# Minibinder designs against S-formylglutathione hydrolase

The target is S-formylglutathione hydrolase from sordariomyceta.

Target sequence: MESYITKGLHELVFDNFKELDGKRVSITGHSMGGHGALTLFLKNPGKYKSVSAFAPISNPSLCQWGRKAFTGYLGDNKAEWAKHDATELVKDWKGTLNCLIDVGTGDNFYQDGQLLPENFAKAAKDRGVDGVNIRYHDAYDHSYFFVSTFAEDHVRHAARALGLL

Starting binder: SKDSAIKIATKIFKRVMKMVDELEKEPDPDDPESQFMLMYEMEFFASLLGSLLAQLLAQAERRQ

Predicted structure:
């Protein structure tokens, strides 16, 4: 299953854009992909020019989903959990973090404490890390409609970081 | 124009995000293997989206 998804998207990109330069990249994601985007950005200083996320799982060590996932794969070793948690990883970041996060206030996962974007922002602020921009959108939820409504802002965020605007 | 390039890139970005969301099932809090694997599978898609956006904007600028 994974290889078919990866090959399909890979073929779409490289068949249509043969001049792609993988050295100038930005990263983005939604929900679990938002967690992936944040953690990959923070674990690879200098590799990505910006990060953005829609409704990311920002502090999985402190939410029900993350605690279940980490317990299942990493056991009860909290130090291992921290290596996969954006809120913990940002505590070691040096410099400005070029980060845009969008969250809908009508998102049930946000309301139930599964996303915890405020914890990520506080950890960054406590360490003097500037550049975390979290935006809250009344009545929007966790759906693709929310993502599609604000998608252009994330494209512009990446384009600015890549020097294209 | 840069606005036209941004709108084209946004349209493609929306299609890719929709495909990823449709392939990604909502996380199941009672299935930690599924959740953990999804977190790592998004590495490829997130990195690829950034590269795609950069190339699409560069191509659109050259063809204006």
């Amino acid at each position: 299953m994974e290889s078919y998804i990866t090959k399909g998207l890979h073929e779409l990109v490289f068949d249509n854009f043969k001049e792609l330069d993988g050295k100038r990249v930005s990263i983005t994601g939604h929900s679990m992909g938002g967690h992936g985007a944040l953690t990959l950005f923070l674990k690879n200083p200098g590799k990505y020019k910006s990060v953005s996320a829609f409704a990311p799982i920002s502090n999985p060590s402190l939410c029900q989903w993350g605690r279940k996932a980490f317990t299942g794969y990493l056991g009860d070793n909290k130090a291992e959990w921290a290596k996969h948690d954006a809120t913990e990883l940002v505590k070691d970041w040096k410099g400005t973090l070029n980060c845009l996060i969008d969250v809908g206030t009508g998102d049930n996962f946000y309301q139930d404490g599964q996303l915890l974007p405020e914890n990520f922002a506080k950890a960054a602020k406590d360490r003097g890390v500037d550049g975390v921009n979290i935006r809250y959108h009344d009545a929007y939820d966790h759906s693709y409609f929310f993502v599609s409504t604000f998608a252009e802002d994330h494209v512009r965020h990446a384009a600015r970081a890549l020097g294209l605007l | 124009s840069k606005d036209s390039a941004i709108k084209i890139a946004t349209k493609i970005f929306k299609r890719v995000m929709k495909m990823v969301d449709e392939l990604e099932k909502e996380p199941d809090p009672d299935d930690p293997e599924s959740q953990f694997m999804l977190m790592y599978e998004m590495e490829f898609f997130a990195s690829l989206l950034g590269s795609l956006l950069a190339q699409l904007l560069a191509q659109a600028e050259r063809r204006q």

All structures and effects are computed rather than measured, with each effect obtained by comparing predicted interfaces.

## Asp3Thr/Lys14Arg/Glu41Asp

Incorporating Asp3Thr/Lys14Arg/Glu41Asp is predicted to leave affinity about unchanged. In the binder's first helix, Thr3 gives up a salt bridge to target Arg156, while Arg14 adds hydrogen bonding to target Ser148. In the second, Asp41 trades an unfavorable approach to target Glu2 for a hydrogen bond to target Ser3. Gains and losses may cancel, and the starting binder remains the incumbent.

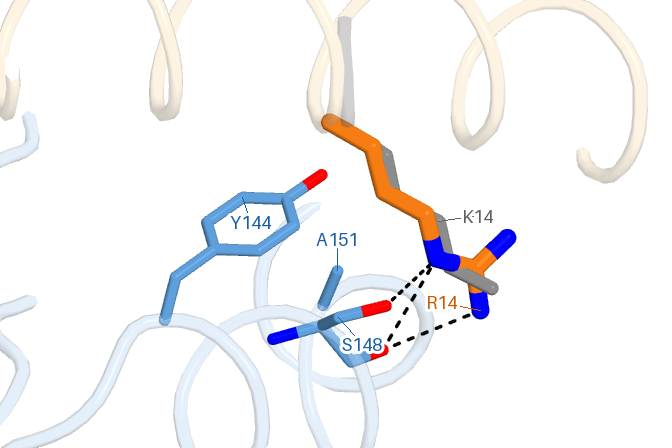
Lys14Arg is shown with the old side chain gray, the new one orange, and target Tyr144, Ser148 and Ala151 blue. In every panel, a dashed line is a polar contact in that particular model; the text goes by what most predictions agree on, which may be fewer bonds.

## Asp3Glu/Glu24Asp

With Asp3Glu/Glu24Asp, predicted affinity holds steady. The longer Glu3 keeps the salt bridge to target Arg156 but approaches the like-charged target Glu152. Position 24, late in the first helix, only grazes the target with either acid. Neither edit is kept.

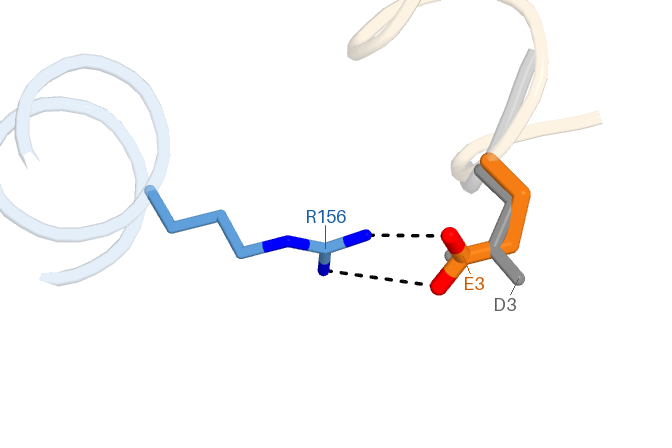
Asp3Glu is shown with target Arg156.

## Ala46Gly/Leu53Met/Leu57Phe

The Ala46Gly/Leu53Met/Leu57Phe variant parallels the incumbent in predicted binding. Along the second helix, Gly46 loosens packing on target Ile27, Met53 reaches target Ala158 as well as Val155, and Phe57 still covers target Ala159 and Leu164. This patch appears to accept different hydrophobic shapes. The incumbent stands.

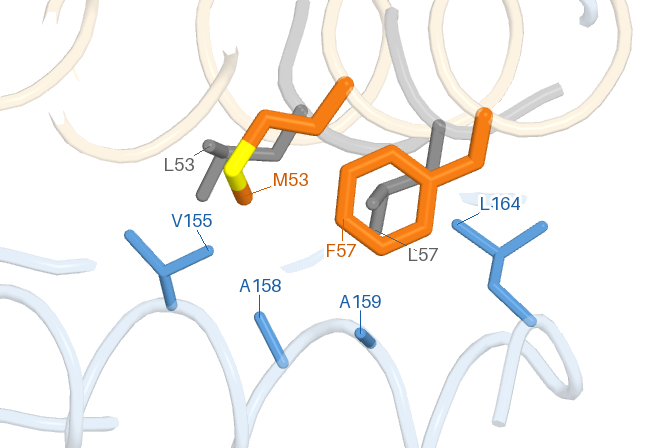
Leu53Met and Leu57Phe are shown with target Val155, Ala158, Ala159 and Leu164.

## Ile6Glu/Phe13Met/Glu43Met

Incorporating Ile6Glu/Phe13Met/Glu43Met is expected to reduce affinity sharply, and no reliable pose emerges. In the incumbent, binder Ile6 lies against target Glu152, Val155, Arg156 and Leu165, binder Phe13 against target Thr28, Phe54, Ala151 and Val155, and binder Glu43 against target Leu40. Burying a charge at 6 or losing the ring at 13 could each be costly. The design is discarded.

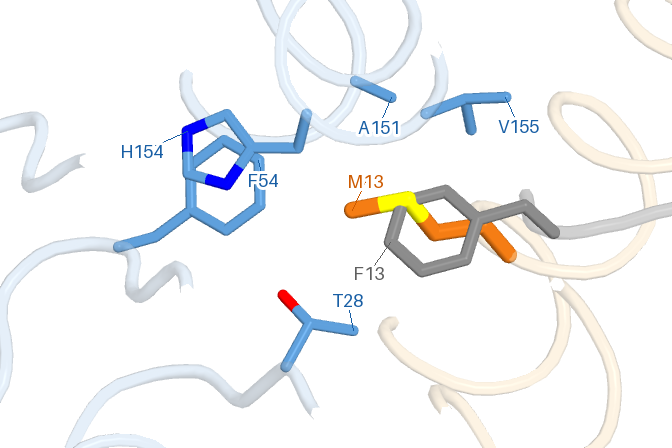
Phe13Met is shown with target Thr28, Phe54, Ala151, His154 and Val155.

## Phe36Val/Gly50Tyr

When the binder is modified through Phe36Val/Gly50Tyr, its predicted affinity changes little. Val36, early in the second helix, loses the ring's packing on target Ala69, Phe70, Tyr73 and Leu74. Tyr50 finds no stable partner, and the pose shifts. The contacts do not explain this tolerance, and the incumbent stays.

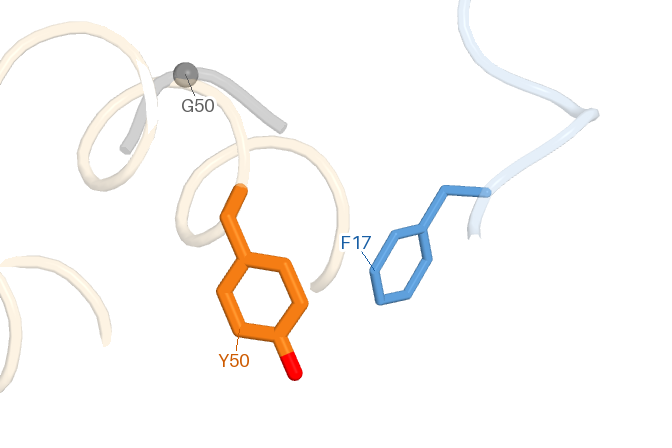
Gly50Tyr is shown near target Phe17, with the old binder laid onto the new pose.

## Met17Leu/Ala58Ile

The Met17Leu/Ala58Ile variant outperforms the incumbent in predicted binding. Leu17, in the first helix, keeps contact with target Val147 and exchanges target His30 for Phe54, plausibly a better partner for a branched hydrocarbon. Ile58, near the C-terminus, only brushes target Asp21, Arg24 and Leu164. The pair is carried forward as the new incumbent.

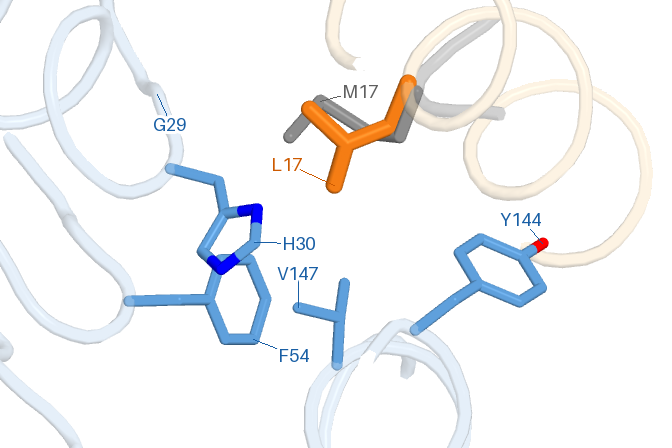
Met17Leu is shown with target His30, Phe54, Tyr144 and Val147.

## Ala9Arg/Leu52Ile/Ala54Leu

Incorporating Ala9Arg/Leu52Ile/Ala54Leu is predicted to weaken binding greatly, leaving no dependable pose. Binder Ala9 had sat just off target Val155, and binder Ala54 just off target Arg24, Val25 and Leu162, while binder Leu52 had no steady partner. The alanines may occupy spaces too tight for large replacements. All three edits are dropped.

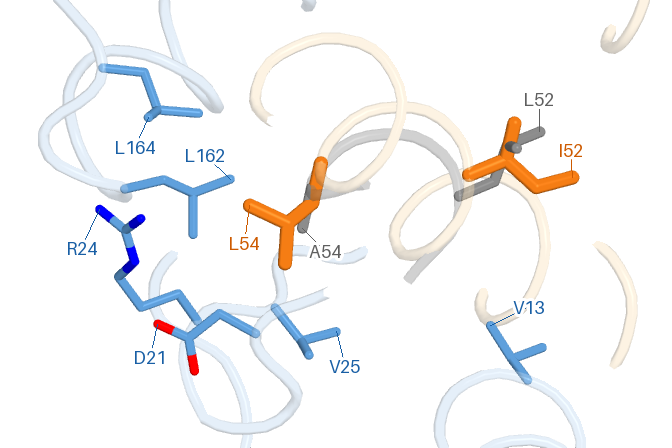
Ala54Leu and Leu52Ile are shown with target Val13, Arg24, Val25 and Leu162.

## Ile6Arg/Glu33Tyr/Ser51Thr

With Ile6Arg/Glu33Tyr/Ser51Thr, predicted affinity falls steeply, and the binder cannot be placed with confidence. In the second helix, Glu33 had rested on target Tyr73 and Ser51 on target Phe14. Either charge at binder position 6 has now accompanied a collapse, suggesting that target Val155 and Leu165 need a nonpolar partner, although neither edit was tested alone. The incumbent is retained.

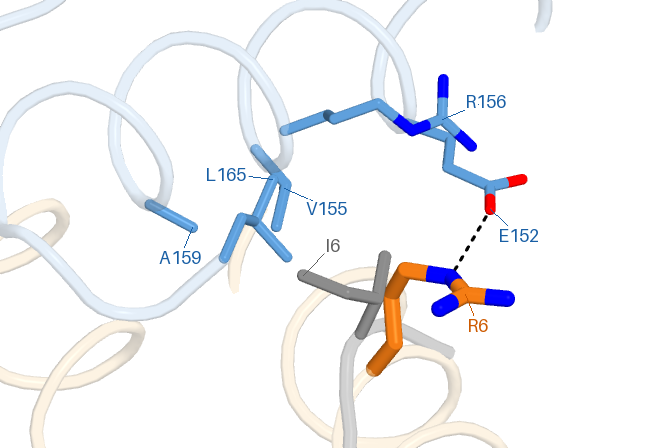
Ile6Arg is shown with target Glu152, Val155, Arg156 and Leu165.

## Pro29Gly/Leu53Glu

The Pro29Gly/Leu53Glu variant falls far below the incumbent in predicted binding and lacks a credible pose. Binder Leu53 had covered target Val155 and Ala158, a nonpolar surface that accepted methionine but offers a carboxylate little compensation for shedding water. Replacing Pro29, which only skimmed target Lys68, may also loosen the binder's loop. Both edits are rejected.

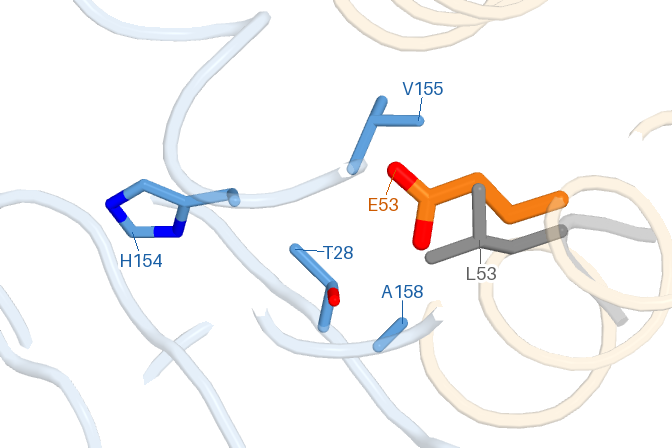
Leu53Glu is shown with target Thr28, His154, Val155 and Ala158.

## Pro32Ala/Glu43Arg/Ser47Glu

Incorporating Pro32Ala/Glu43Arg/Ser47Glu is predicted to boost affinity. Ala32, at the start of the second helix, still touches target Gly72. Arg43 adds a hydrogen bond to target His84, though a salt bridge to target Lys43 becomes a like-charge encounter. Glu47 replaces a marginal serine contact with a salt bridge to target Lys47. The new polar pairings plausibly outweigh the repulsion, and this design becomes the incumbent.

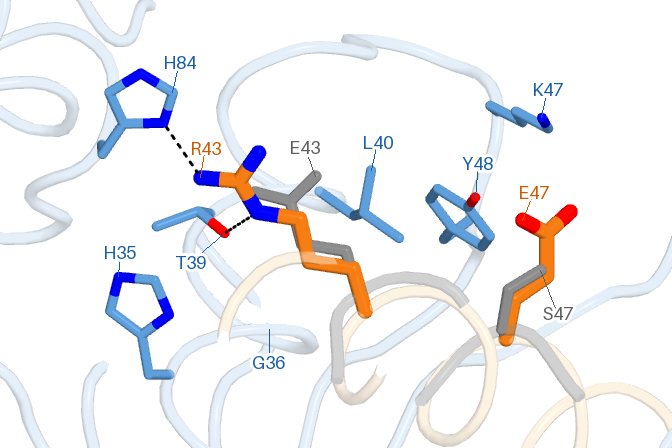
Glu43Arg and Ser47Glu are shown with target Thr39, Leu40, Lys47, Tyr48 and His84.

## Asp21Met/Gln35Ile

When the binder is modified through Asp21Met/Gln35Ile, its predicted affinity rises. Met21, in the first helix, gives up a hydrogen bond to target His30 but packs across His30, Tyr144 and Val147. Ile35, in the second, likewise drops its hydrogen bond to target Trp65 and packs on Trp65 and Ala69. These aromatic surfaces seem to reward nonpolar coverage. Both edits are adopted.

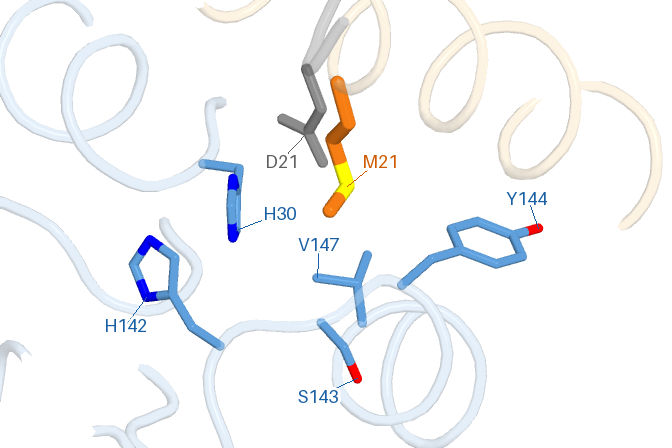
Asp21Met is shown with target His30, Tyr144 and Val147.

## Tyr40Met/Ala54Ser

The Tyr40Met/Ala54Ser variant roughly matches the incumbent in predicted binding. In the second helix, Met40 replaces a largely idle tyrosine and reaches target His84. Ser54 stays small, packing on target Val25 and hydrogen-bonding to the backbone of target Ser26. Lost contacts between the binder's N-terminus and target Leu165 may offset these gains. Neither edit is kept.

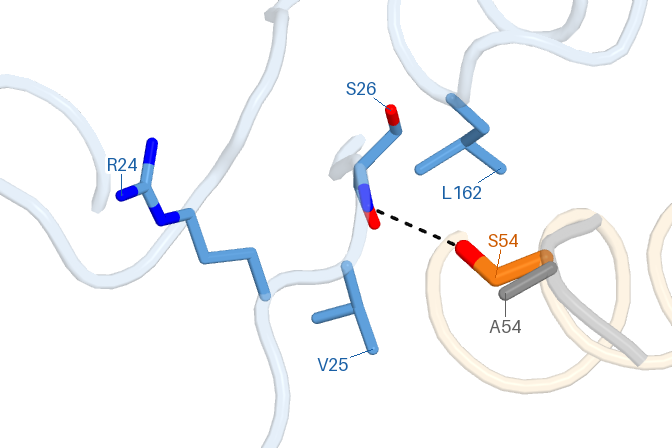
Ala54Ser is shown with target Arg24, Val25, Ser26 and Leu162.

## Pro27Val/Phe36Trp/Glu61Ser

Incorporating Pro27Val/Phe36Trp/Glu61Ser is expected to raise affinity. In the loop, Val27 packs on target Trp65 where proline met target Met32, and binder Pro29 joins it. Trp36 presents a larger ring to the same target residues, Phe70, Tyr73, Leu74 and His84. Ser61 largely releases target Leu164 and Leu165. Better coverage of the aromatic region may explain the gain, and all three edits enter the incumbent.

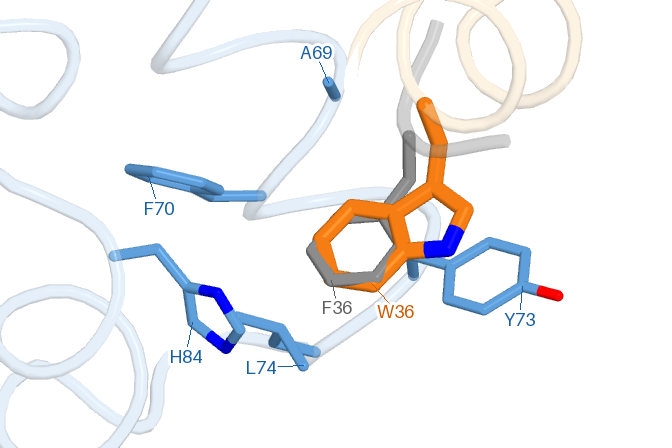
Phe36Trp is shown with target Phe70, Tyr73, Leu74 and His84.

## Met39Phe/Met42Asn

With Met39Phe/Met42Asn, predicted affinity drops sharply. In the middle of the second helix, Phe39 keeps target Met32 and His35 but loses Phe70. Asn42 touches target Met32 and Gly33 as methionine did, so the contacts alone explain little, but a polar amide may be poorly satisfied there. The incumbent is unchanged.

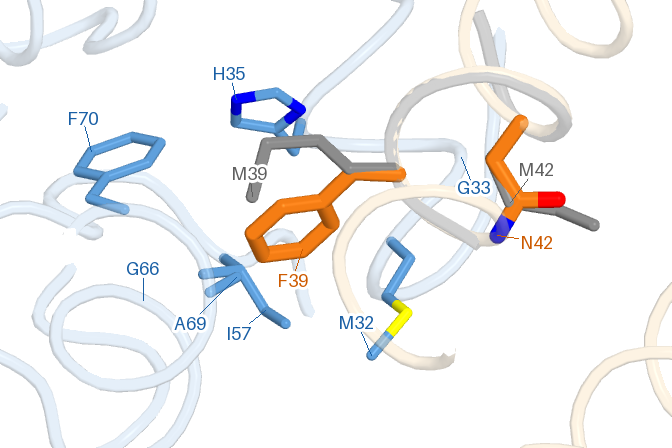
Met39Phe and Met42Asn are shown with target Met32, Gly33, His35 and Phe70.

## Asp3Asn/Leu23Tyr/Glu24Asp

The Asp3Asn/Leu23Tyr/Glu24Asp variant underperforms the incumbent in predicted binding. In the first helix, Asn3 reduces the salt bridge with target Arg156 to a hydrogen bond, and Tyr23 loses leucine's packing on target Ile5. Asp24, tolerated earlier, now forfeits a hydrogen bond that glutamate has since formed with target His30. The losses may add up, and the edits are discarded.

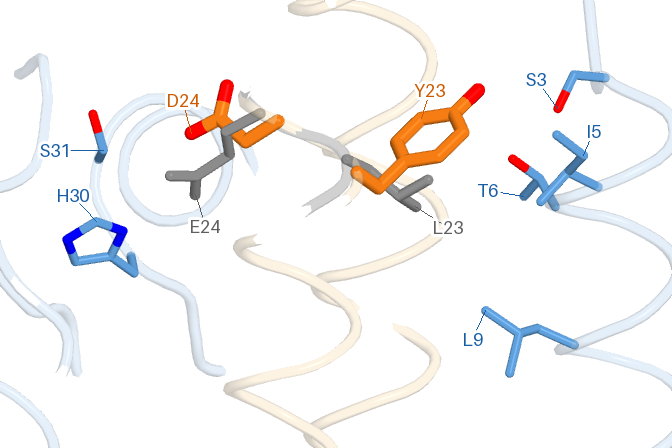
Glu24Asp and Leu23Tyr are shown with target Ile5, His30 and Ser31.

## Lys14Tyr/Glu24Gln/Ser51Met

Incorporating Lys14Tyr/Glu24Gln/Ser51Met is not expected to alter affinity appreciably. Binder Tyr14 hydrogen-bonds to the backbone of target Tyr144 and packs on target Val147 and Ser148. Binder Gln24 keeps the bond to target His30 and adds nearby backbone bonds, suggesting that reach matters more than charge. Binder Met51 meets target Val13 as binder Leu52 leaves it. The incumbent stands.

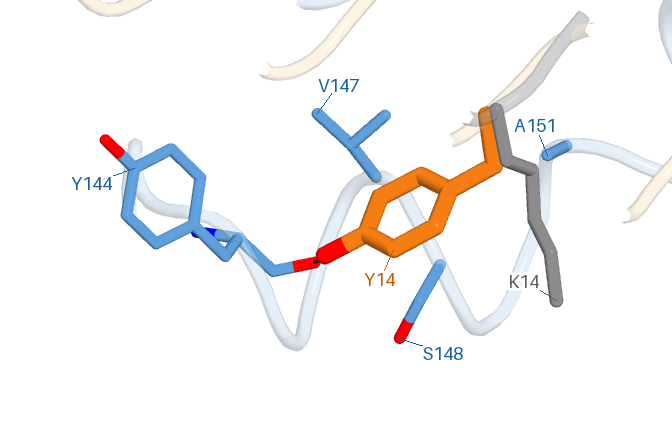
Lys14Tyr is shown with target Tyr144, Val147, Ser148 and Ala151.

## Glu24Lys/Glu47Arg/Leu49Phe

When the binder is modified through Glu24Lys/Glu47Arg/Leu49Phe, its predicted affinity falls markedly. Binder Lys24 still bonds to target His30, and binder Phe49 gains packing on target Thr28. Binder Arg47, however, loses the salt bridge to target Lys47, the hydrogen bond to Tyr48 and close packing on Ile27 and Leu40. This charge reversal is the likeliest cause, though it is not isolated. The design is rejected.

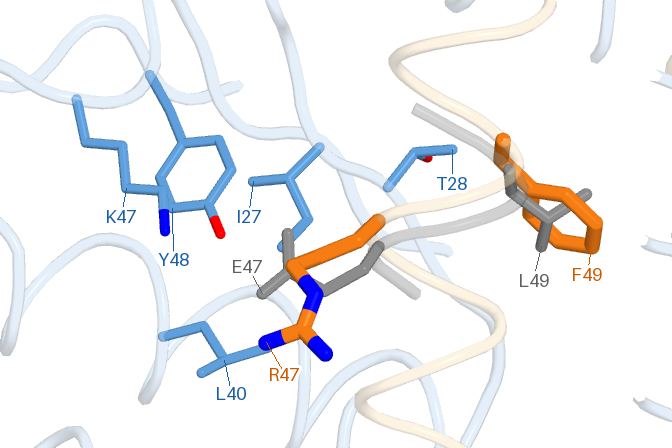
Glu47Arg and Leu49Phe are shown with target Ile27, Thr28, Leu40, Lys47 and Tyr48.

## Met39Phe/Tyr40Met

The Met39Phe/Tyr40Met variant parallels the incumbent in predicted binding. Binder Phe39 keeps target Met32 and His35 and exchanges Phe70 for Ile57 and Ala69, while binder Met40 only grazes target His84. Phenylalanine can apparently fit here, which points to Met42Asn as the likelier source of the earlier drop. The incumbent remains.

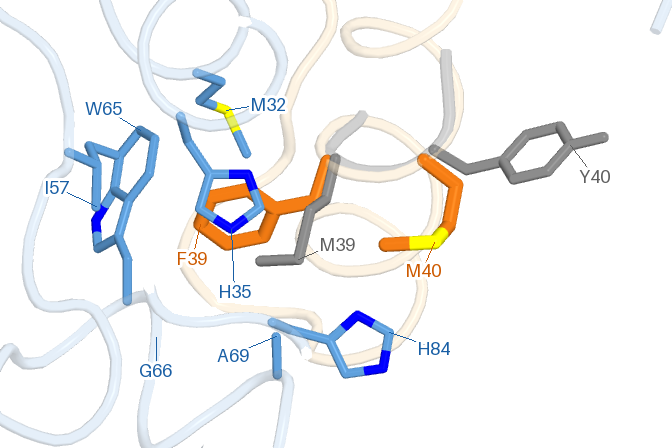
Met39Phe and Tyr40Met are shown with target Met32, His35, Ile57, Ala69 and His84.

## Met42Asn/Phe44Glu/Leu48Glu

Incorporating Met42Asn/Phe44Glu/Leu48Glu is predicted to reduce affinity greatly. Along the second helix, Asn42 loses target Met32, Glu44 abandons the ring's packing on target Thr6 and His10, and Glu48 trades target Val13 for Phe14 while staying against His10. Making this hydrophobic face polar probably adds a desolvation cost to the lost packing. None of the edits is kept.

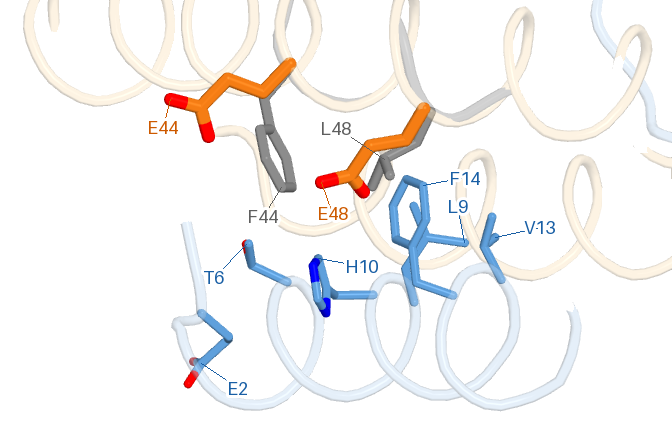
Leu48Glu and Phe44Glu are shown with target Thr6, His10, Val13 and Phe14.

## Final design

The best design combines Met17Leu/Asp21Met/Pro27Val/Pro32Ala/Gln35Ile/Phe36Trp/Glu43Arg/Ser47Glu/Ala58Ile/Glu61Ser. It is predicted to bind far better than the starting binder, with a confidently modelled interface.

Final binder: SKDSAIKIATKIFKRVLKMVMELEKEVDPDDAESIWMLMYEMRFFAELLGSLLAQLLIQASRRQ

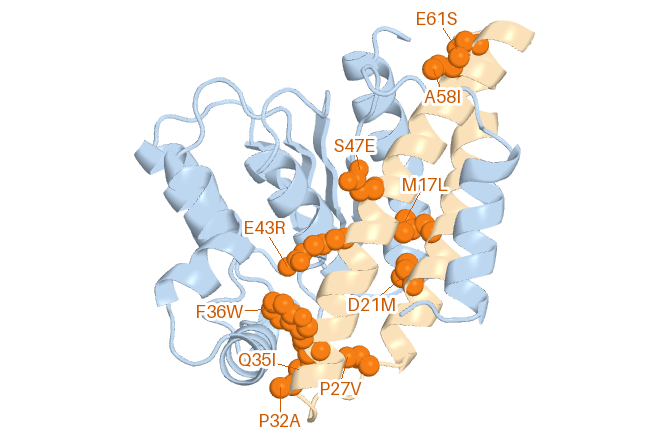
The whole final complex is shown with the target pale blue, the binder pale orange and the changed side chains as orange spheres.

## What the target wants

The predictions favor broad hydrophobic coverage, although the edits came in groups and individual preferences are inferred. On the binder's first helix, Ile6, Phe13, Leu17 and Met21 cover target Val155, Phe54, Val147 and Tyr144. Binder Val27, Ile35 and Trp36 cover the aromatic region around target Trp65, Phe70 and Tyr73. The second helix needs nonpolar side chains at 39 and 42 for target Met32, at 44 and 48 for target His10 and its neighbors, and at 53 and 57 for target Val155, Ala158 and Ala159.

The favored polar contacts are an acid at binder position 47 facing target Lys47 and Tyr48, Arg43 reaching target His84, and a long hydrogen-bonding side chain at 24 for target His30. An acid at 3 pairs with target Arg156 but seems less essential. The predictions argue against charges at binder positions 6, 44, 48 and 53, asparagine at 42, a positive charge at 47 and, more tentatively, bulky residues at 9 and 54.